# Mutating a minibinder against a DUF11 domain-containing protein

The target is a DUF11 domain-containing protein from Flavobacteriaceae.

Target sequence: MKRITLVMLVCLATLCSYGQQSLELKIKKSSDLPITAQEHLYLIEITNISNSPKDFTIVTSDQVCNGIAQNKQIHLKRQVLNSQKTQTIESGTVGANSSLDFFVKISRDATTPLGKWNCTEVKVLSGNNNNISNSLIIKSLVPDPQNFN

Starting minibinder sequence: DSDDIESILKYLIYIKKMLLKIVKKAKSSGGDSEDDKEEIKDLLQQAIQAARQIYNRLKDKLQ

In silico complex, binder last:
Amino acid sequence: MKRITLVMLVCLATLCSYGQQSLELKIKKSSDLPITAQEHLYLIEITNISNSPKDFTIVTSDQVCNGIAQNKQIHLKRQVLNSQKTQTIESGTVGANSSLDFFVKISRDATTPLGKWNCTEVKVLSGNNNNISNSLIIKSLVPDPQNFN
Amino acid sequence: DSDDIESILKYLIYIKKMLLKIVKKAKSSGGDSEDDKEEIKDLLQQAIQAARQIYNRLKDKLQ
């Protein structure tokens, strides 16, 4: 009896560890603005594939663009917005077997170097700062306006 | 909907420009240098990125 109880407790602990990838991220809709726009919005869908509600924190960071020279890569401004575009958000809760949307806004200004690239990683963390999703990469080009005409 | 067409046209213009620059670079005597090869690679990557944006926009419309 006590050994069976201990085995059950260990099995429950390992099942909790397997919940690391319980949220799926995908780009639901890419930017619908011209390449020349200073801001681009990406609609991200977060899907909870588990049977329990999940709290999450959204993290964005610069990542090296594979196959692009280091001197061709720059930082771009990022902002995470709710699905109504009314508030900056950092976190949320998604119900069991449910989905939730948010936006990532990638932006630049007139001083941003031209002909440069940014790769932005988007992922979510649990309340314990563990990765609980796949990573998404948003690859952005800052075009040189001389290339239109 | 007209904004979608304008956006796609801008991506196509950009692809055309990138391809023209590649042809010009490849025809010049500079097409063999390591710097020229890196520039051609970057121009190709920019063209591919613009094409990917067209594809994603069209795919979203077909759903």

All structures and effects on binding described here are computed, not measured.

## Design 1: E39I, R57E and D60E

With E39I, R57E and D60E, the minibinder is expected to be a much weaker binder than the starting sequence, which remains the working design. Originally, binder Glu39 forms a salt bridge with target Lys72, Arg57 hydrogen-bonds to the backbone of target Asp32 and Leu33, and Asp60 only grazes the target. The mutant cannot be placed reliably. Losing the salt bridge and adding negative charge near Asp32 are plausible causes, but they cannot be separated.

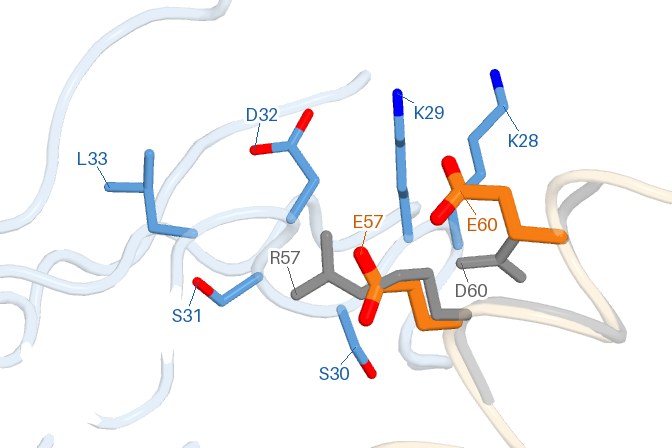
R57E and D60E overlaid on the earlier pose near target Lys28 to Leu33, with old side chains gray, new ones orange and target residues blue. Throughout, dashed lines are the polar contacts of just the one model drawn; the discussion ignores those that don't recur across predictions.

## Design 2: Q45L

Q45L leaves the expected binding about the same and is not kept. Binder Gln45, on helix 2, lies against target Trp117 and hydrogen-bonds to the backbone of Gly67. Leucine keeps the ring contact but has no polar group for the bond, which suggests that this bond is dispensable.

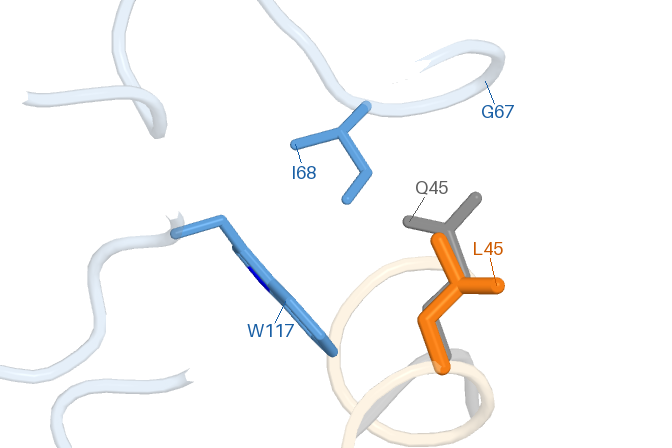
Q45L beside target Gly67, Ile68 and Trp117.

## Design 3: K41L, D42A and Q45I

Combining K41L, D42A and Q45I gives what is expected to be a far weaker binder, so the working design stands. Binder Lys41 and Gln45 normally bond to the backbone of target Gly67, while Asp42 pairs with Lys72 and hydrogen-bonds to Trp117. No trustworthy pose emerges for the mutant. Its nonpolar side chains can make none of these bonds, and their combined loss may be too costly.

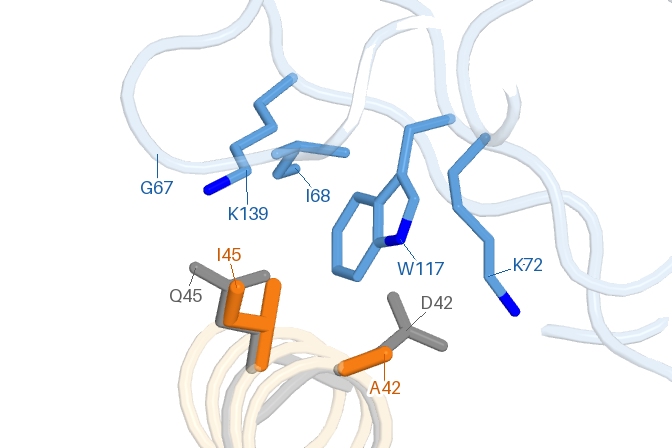
D42A and Q45I overlaid on the earlier pose near target Gly67, Ile68, Lys72, Trp117 and Lys139.

## Design 4: R57K

R57K is expected to bind about as well as the working design, which stays in place. Binder Lys57 retains arginine's hydrogen bond to the backbone of target Asp32, but gives up the bond to Leu33 and the packing against Asp32. Those extra contacts apparently add little.

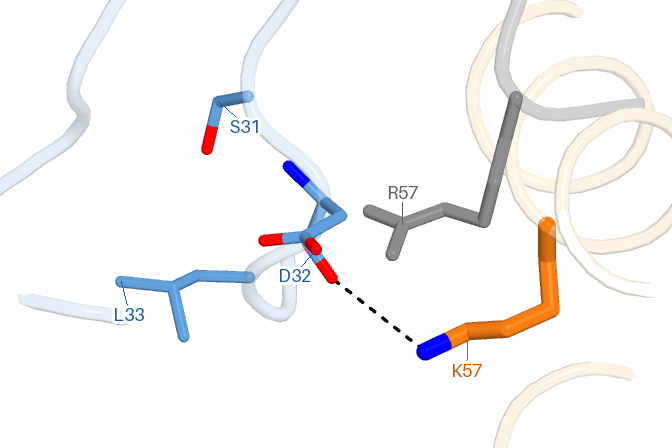
R57K beside target Ser31, Asp32 and Leu33.

## Design 5: K17S and Q46V

The K17S and Q46V mutant is expected to be a much weaker binder and is discarded. In the working design, Lys17 on helix 1 rests against target Asn147, and Gln46 on helix 2 against Trp117 and Leu141. The shorter replacements may fail to reach these partners, though the mutant's pose is too uncertain to confirm this or single out either mutation.

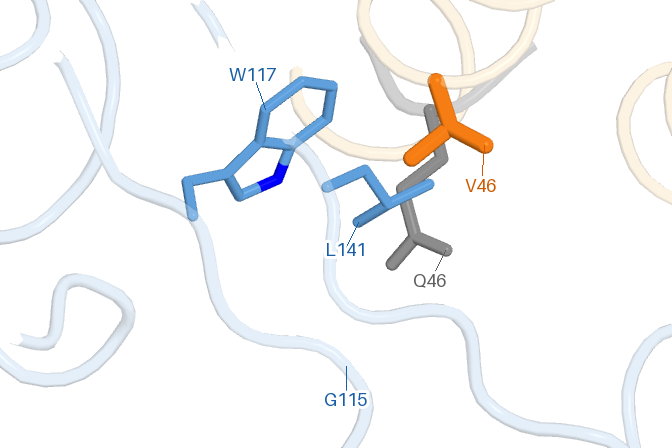
Q46V near target Gly115, Trp117 and Leu141.

## Design 6: Y11F and Q45W

A far weaker binder is expected from Y11F with Q45W, and neither is kept. Binder Tyr11 loses its hydroxyl beside target Ile35, while a bulky indole replaces Gln45 beside Gly67 and Trp117. Crowding at position 45 would fit the earlier tolerance of the smaller leucine, but there is no dependable pose, and Y11F may also contribute.

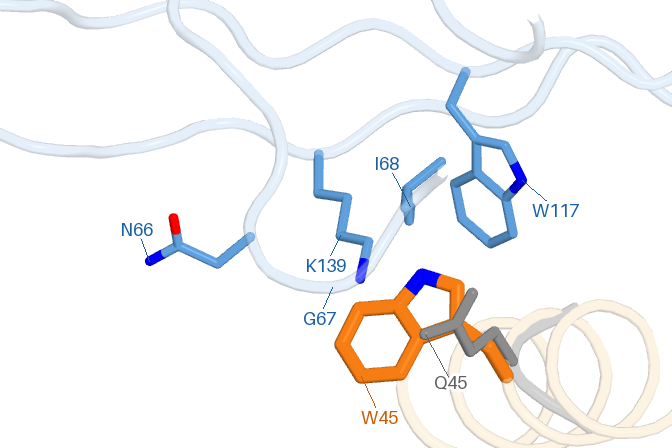
Q45W overlaid on the earlier pose near target Asn66, Gly67, Ile68, Trp117 and Lys139.

## Design 7: Y11H

The Y11H mutant is expected to be a much stronger binder and becomes the working design. Where binder Tyr11 simply leans on target Ile35, histidine fits against both Pro34 and Ile35 and hydrogen-bonds to the Ile35 backbone. A compact ring with polar nitrogens seems well suited to a loop offering both nonpolar side chains and an accessible backbone.

Elsewhere, binder Gln45 gains a bond to target Lys139, Gln53 bonds to the Asp32 backbone, and Gln49 meets Leu141 as Tyr14 leaves it. The benefit may therefore extend across the interface.

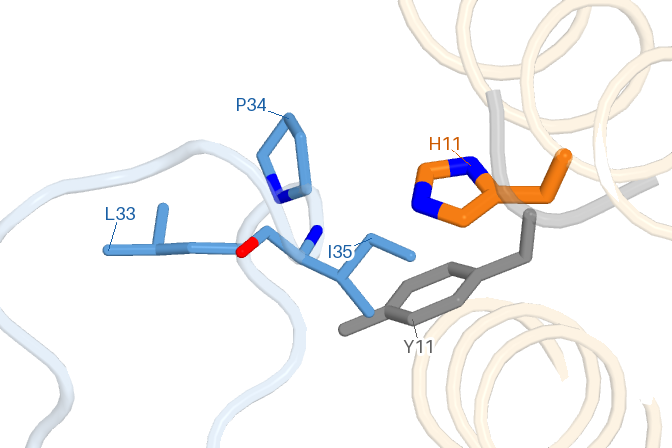
Y11H beside target Leu33, Pro34 and Ile35.

## Design 8: N56R

N56R is expected to make a weaker binder than the Y11H working design and is set aside. Binder Asn56, late in helix 2, touches target Asp32. Arginine keeps that contact, reaches Ser30 and bonds to the Ser31 backbone. However, binder Gln53 shifts a backbone bond from Asp32 to Ser31, and Arg57 loses its bond to Asp32. In this setting, the longer side chain may disturb its neighbours more than it helps.

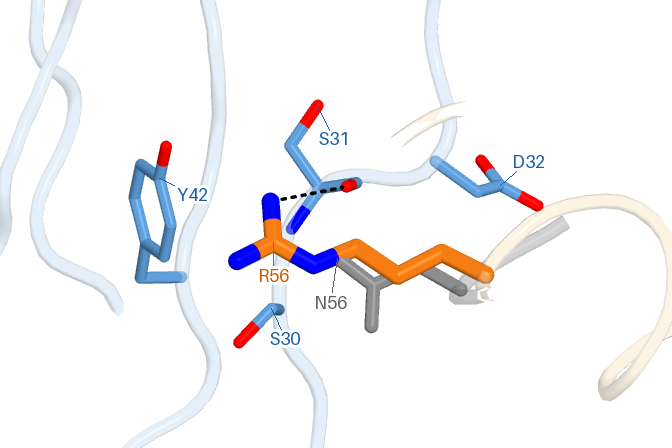
N56R with target Ser30, Ser31, Asp32 and Tyr42.

## Design 9: K17Q, Q53I and N56K

Together, K17Q, Q53I and N56K are expected to yield a far weaker binder, leaving the working design unchanged. Binder Gln17 stays against target Asn147 and adds a bond to the Asn149 backbone, while Lys56 trades contact with Asp32 for a bond to Ser30. Ile53 touches only Ile35, whereas Gln53 also lies along Leu33 and Pro34 and bonds to the backbone of Asp32 and Leu33.

That lost grip is a likely cause, although no mutation is isolated. The links from binder Gln45 to target Lys139 and from Asp60 to Lys29 also disappear.

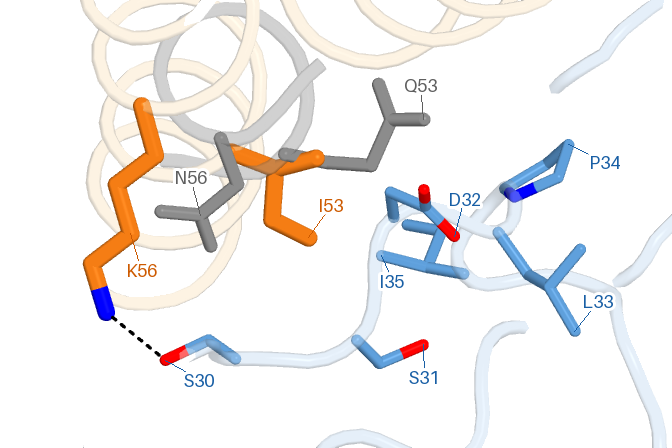
Q53I and N56K along target Ser30 to Ile35.

## Design 10: Q49F and Q53T

With Q49F and Q53T, the design is expected to be a weaker binder and is not adopted. Binder Phe49 extends glutamine's packing on target Trp117 and Leu141 to Ile35 and Ser140, but forfeits the bond to the Lys139 backbone. Thr53, like Ile53, touches only Ile35. The added nonpolar contact seems not to repay the lost hydrogen bonds, and short, branched residues at 53 may be unable to reach the loop backbone.

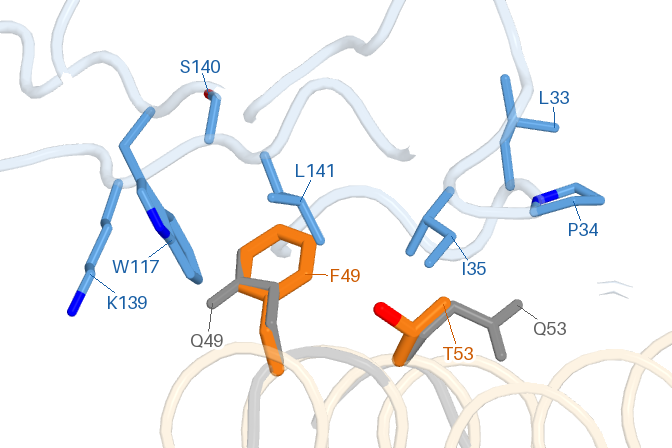
Q49F and Q53T among target Leu33 to Ile35, Trp117 and Lys139 to Leu141.

## Design 11: E38A, R57M and D60R

The combination E38A, R57M and D60R is expected to be a stronger binder, and all three mutations join Y11H in the working design. Binder Glu38 only brushes target Gly67 and Ala69, and alanine makes no lasting contact. Met57 leaves Asp32 for the nonpolar Leu33 and Pro34. Arg60 exchanges aspartate's salt bridge to Lys29 for one to Asp32, and supplies the Asp32 backbone bond that Arg57 used to make.

Binder Gln53 also moves a bond from Asp32 to Ser31, and Gln49 loses its bond to Lys139. The gain may come from positions 57 and 60 sharing out nonpolar and charged partners, but the credit belongs to the set.

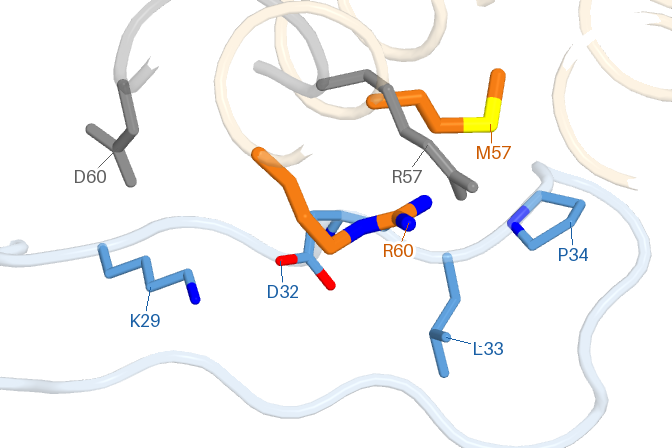
R57M and D60R beside target Lys29, Asp32, Leu33 and Pro34.

## Design 12: N56D

N56D is expected to produce a much weaker binder and is dropped. Binder Asn56 now bonds to the backbone of target Ser31 and rests on Asp32, whereas aspartate merely skims Ser30. Binder Gln53 loses a bond to Ser31, and Met57 leaves Leu33 and Pro34. Since the two side chains are similar in size, repulsion from Asp32 is a reasonable explanation.

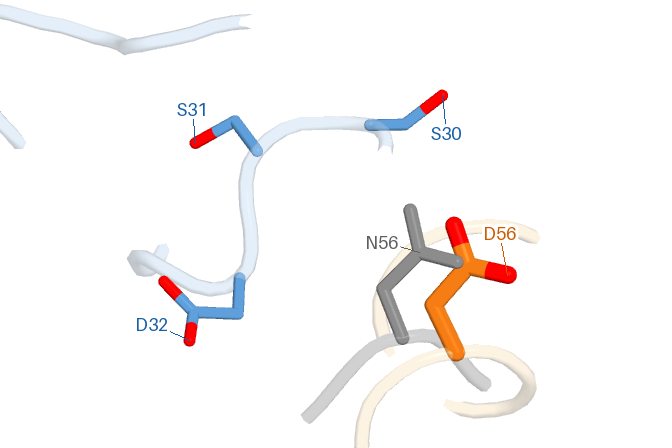
N56D near target Ser30, Ser31 and Asp32.

## Design 13: Y14I

The working design also stays in place after Y14I, which is expected to be a far weaker binder. Binder Tyr14, on helix 1, spans target Pro143, Asn147 and Phe148, but isoleucine reaches only Phe148. Nearby, binder Ile13 loses Phe148 and Lys17 loses Asn147, although Met18 gains Phe148. A short, branched side chain probably cannot cover the surface that a flat ring does.

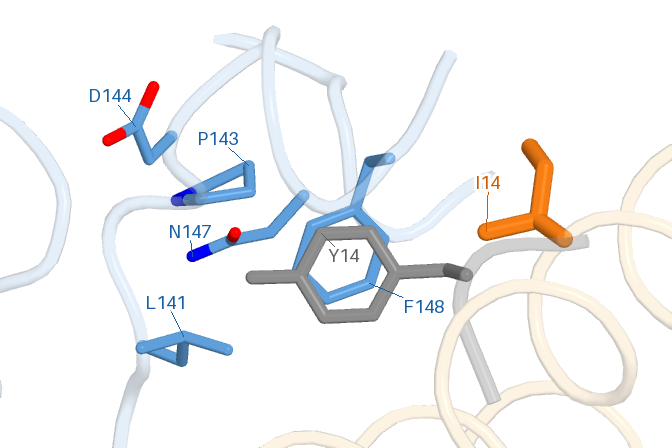
Y14I beside target Leu141, Pro143, Asp144, Asn147 and Phe148.

## Design 14: Y14M

For Y14M the expectation is a weaker binder, so tyrosine stays. Binder Met14 keeps target Asn147 and Phe148 but misses Pro143. Binder Ile13 again loses Phe148, and Gln45 loses Ile68 and Lys139. Methionine's reach may explain why the penalty is milder than with isoleucine, yet neither matches the ring's contact with the proline.

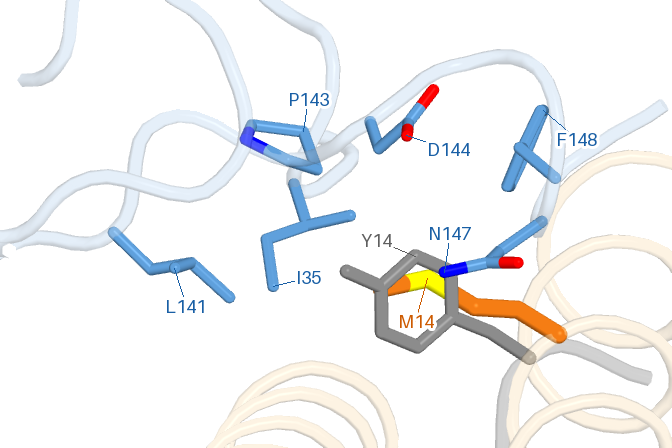
Y14M with target Ile35, Leu141, Pro143, Asp144, Asn147 and Phe148.

## Design 15: N56I

N56I is expected to bind with essentially unchanged strength and is not carried forward. Binder Ile56 stays against target Asp32 without the bond to Ser31. Binder Gln53 and Met57 lose the same contacts as in N56D, while Lys17 and Gln49 gain backbone bonds to target Asn149 and Lys139. The contrast supports negative charge, more than these lost contacts, as aspartate's drawback.

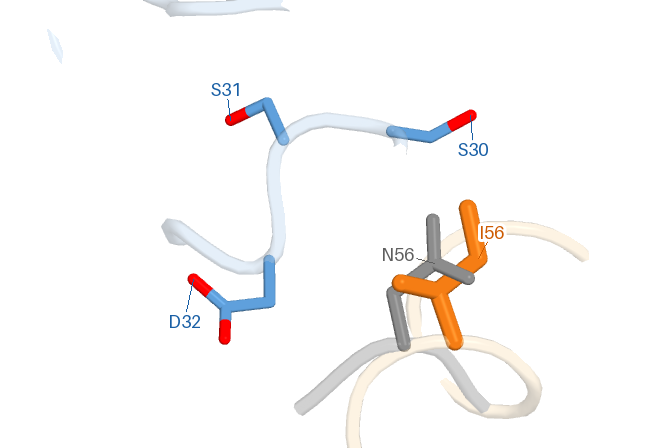
N56I near target Ser30, Ser31 and Asp32.

## Design 16: Y14F and N56R

Y14F with N56R is expected to be a stronger binder and becomes the working design. Binder Phe14 keeps tyrosine's contacts and adds target Leu141, plausibly because a ring without a hydroxyl sits more easily against nonpolar surface. Binder His11 gains Phe148 as Ile13 loses it, and Lys17 bonds to the backbone of target Gln146 and Asn149. Arg56 gives up the Ser31 bond and lies against Ser30 and Asp32, while binder Met57 leaves Leu33.

N56R alone was unfavorable earlier, but its neighbours at 57 and 60 have since changed. The gain could thus reflect Phe14, arginine's new surroundings, or both.

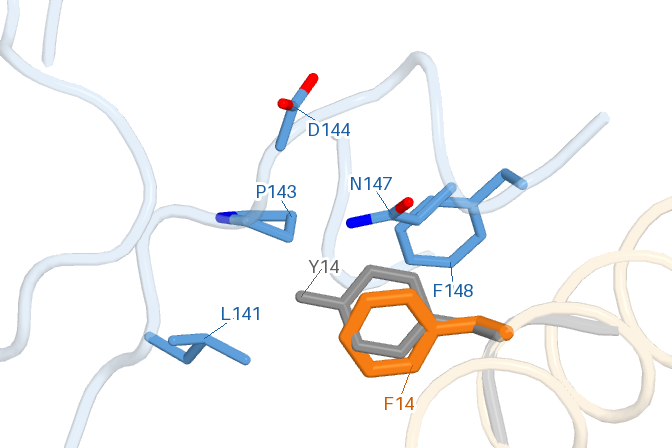
Y14F beside target Leu141, Pro143, Asp144, Asn147 and Phe148.

## The final design

Design 16 is the best overall, carrying Y11H, Y14F, E38A, N56R, R57M and D60R. It has a confidently modelled interface and is expected to be a much stronger binder than the starting sequence.

Final sequence: DSDDIESILKHLIFIKKMLLKIVKKAKSSGGDSEDDKAEIKDLLQQAIQAARQIYRMLKRKLQ

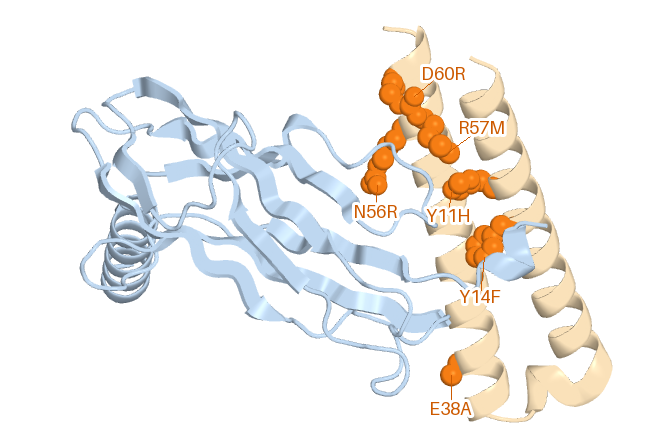
The final complex, with the target pale blue, the binder pale orange and side chains that differ from the start as orange spheres.

## What this target wants from a binder

On helix 1, the predictions favor histidine at 11, where it can both pack against target Pro34 and Ile35 and bond to the backbone. At 14 they favor an aromatic ring across target Leu141, Pro143, Asn147 and Phe148. Long side chains at 17, 18 and 21 complete the contact around Asn147.

On helix 2, the favored designs keep Asp42 paired with target Lys72 and Trp117, and glutamines at 45, 46 and 49 against Trp117, although leucine is tolerated at 45. They retain Gln53 for its bonds to the backbone of the loop around target Asp32. The best adds arginines at 56 and 60 beside that aspartate, with methionine at 57, though these appear favorable only in combinations.

The predictions argue most directly against aspartate at 56 and against isoleucine or methionine at 14. With less certainty, since the mutations came in groups, they also discourage glutamate at 57, tryptophan at 45, short side chains at 17, 46 and 53, and stripping several polar contacts from helix 2 at once.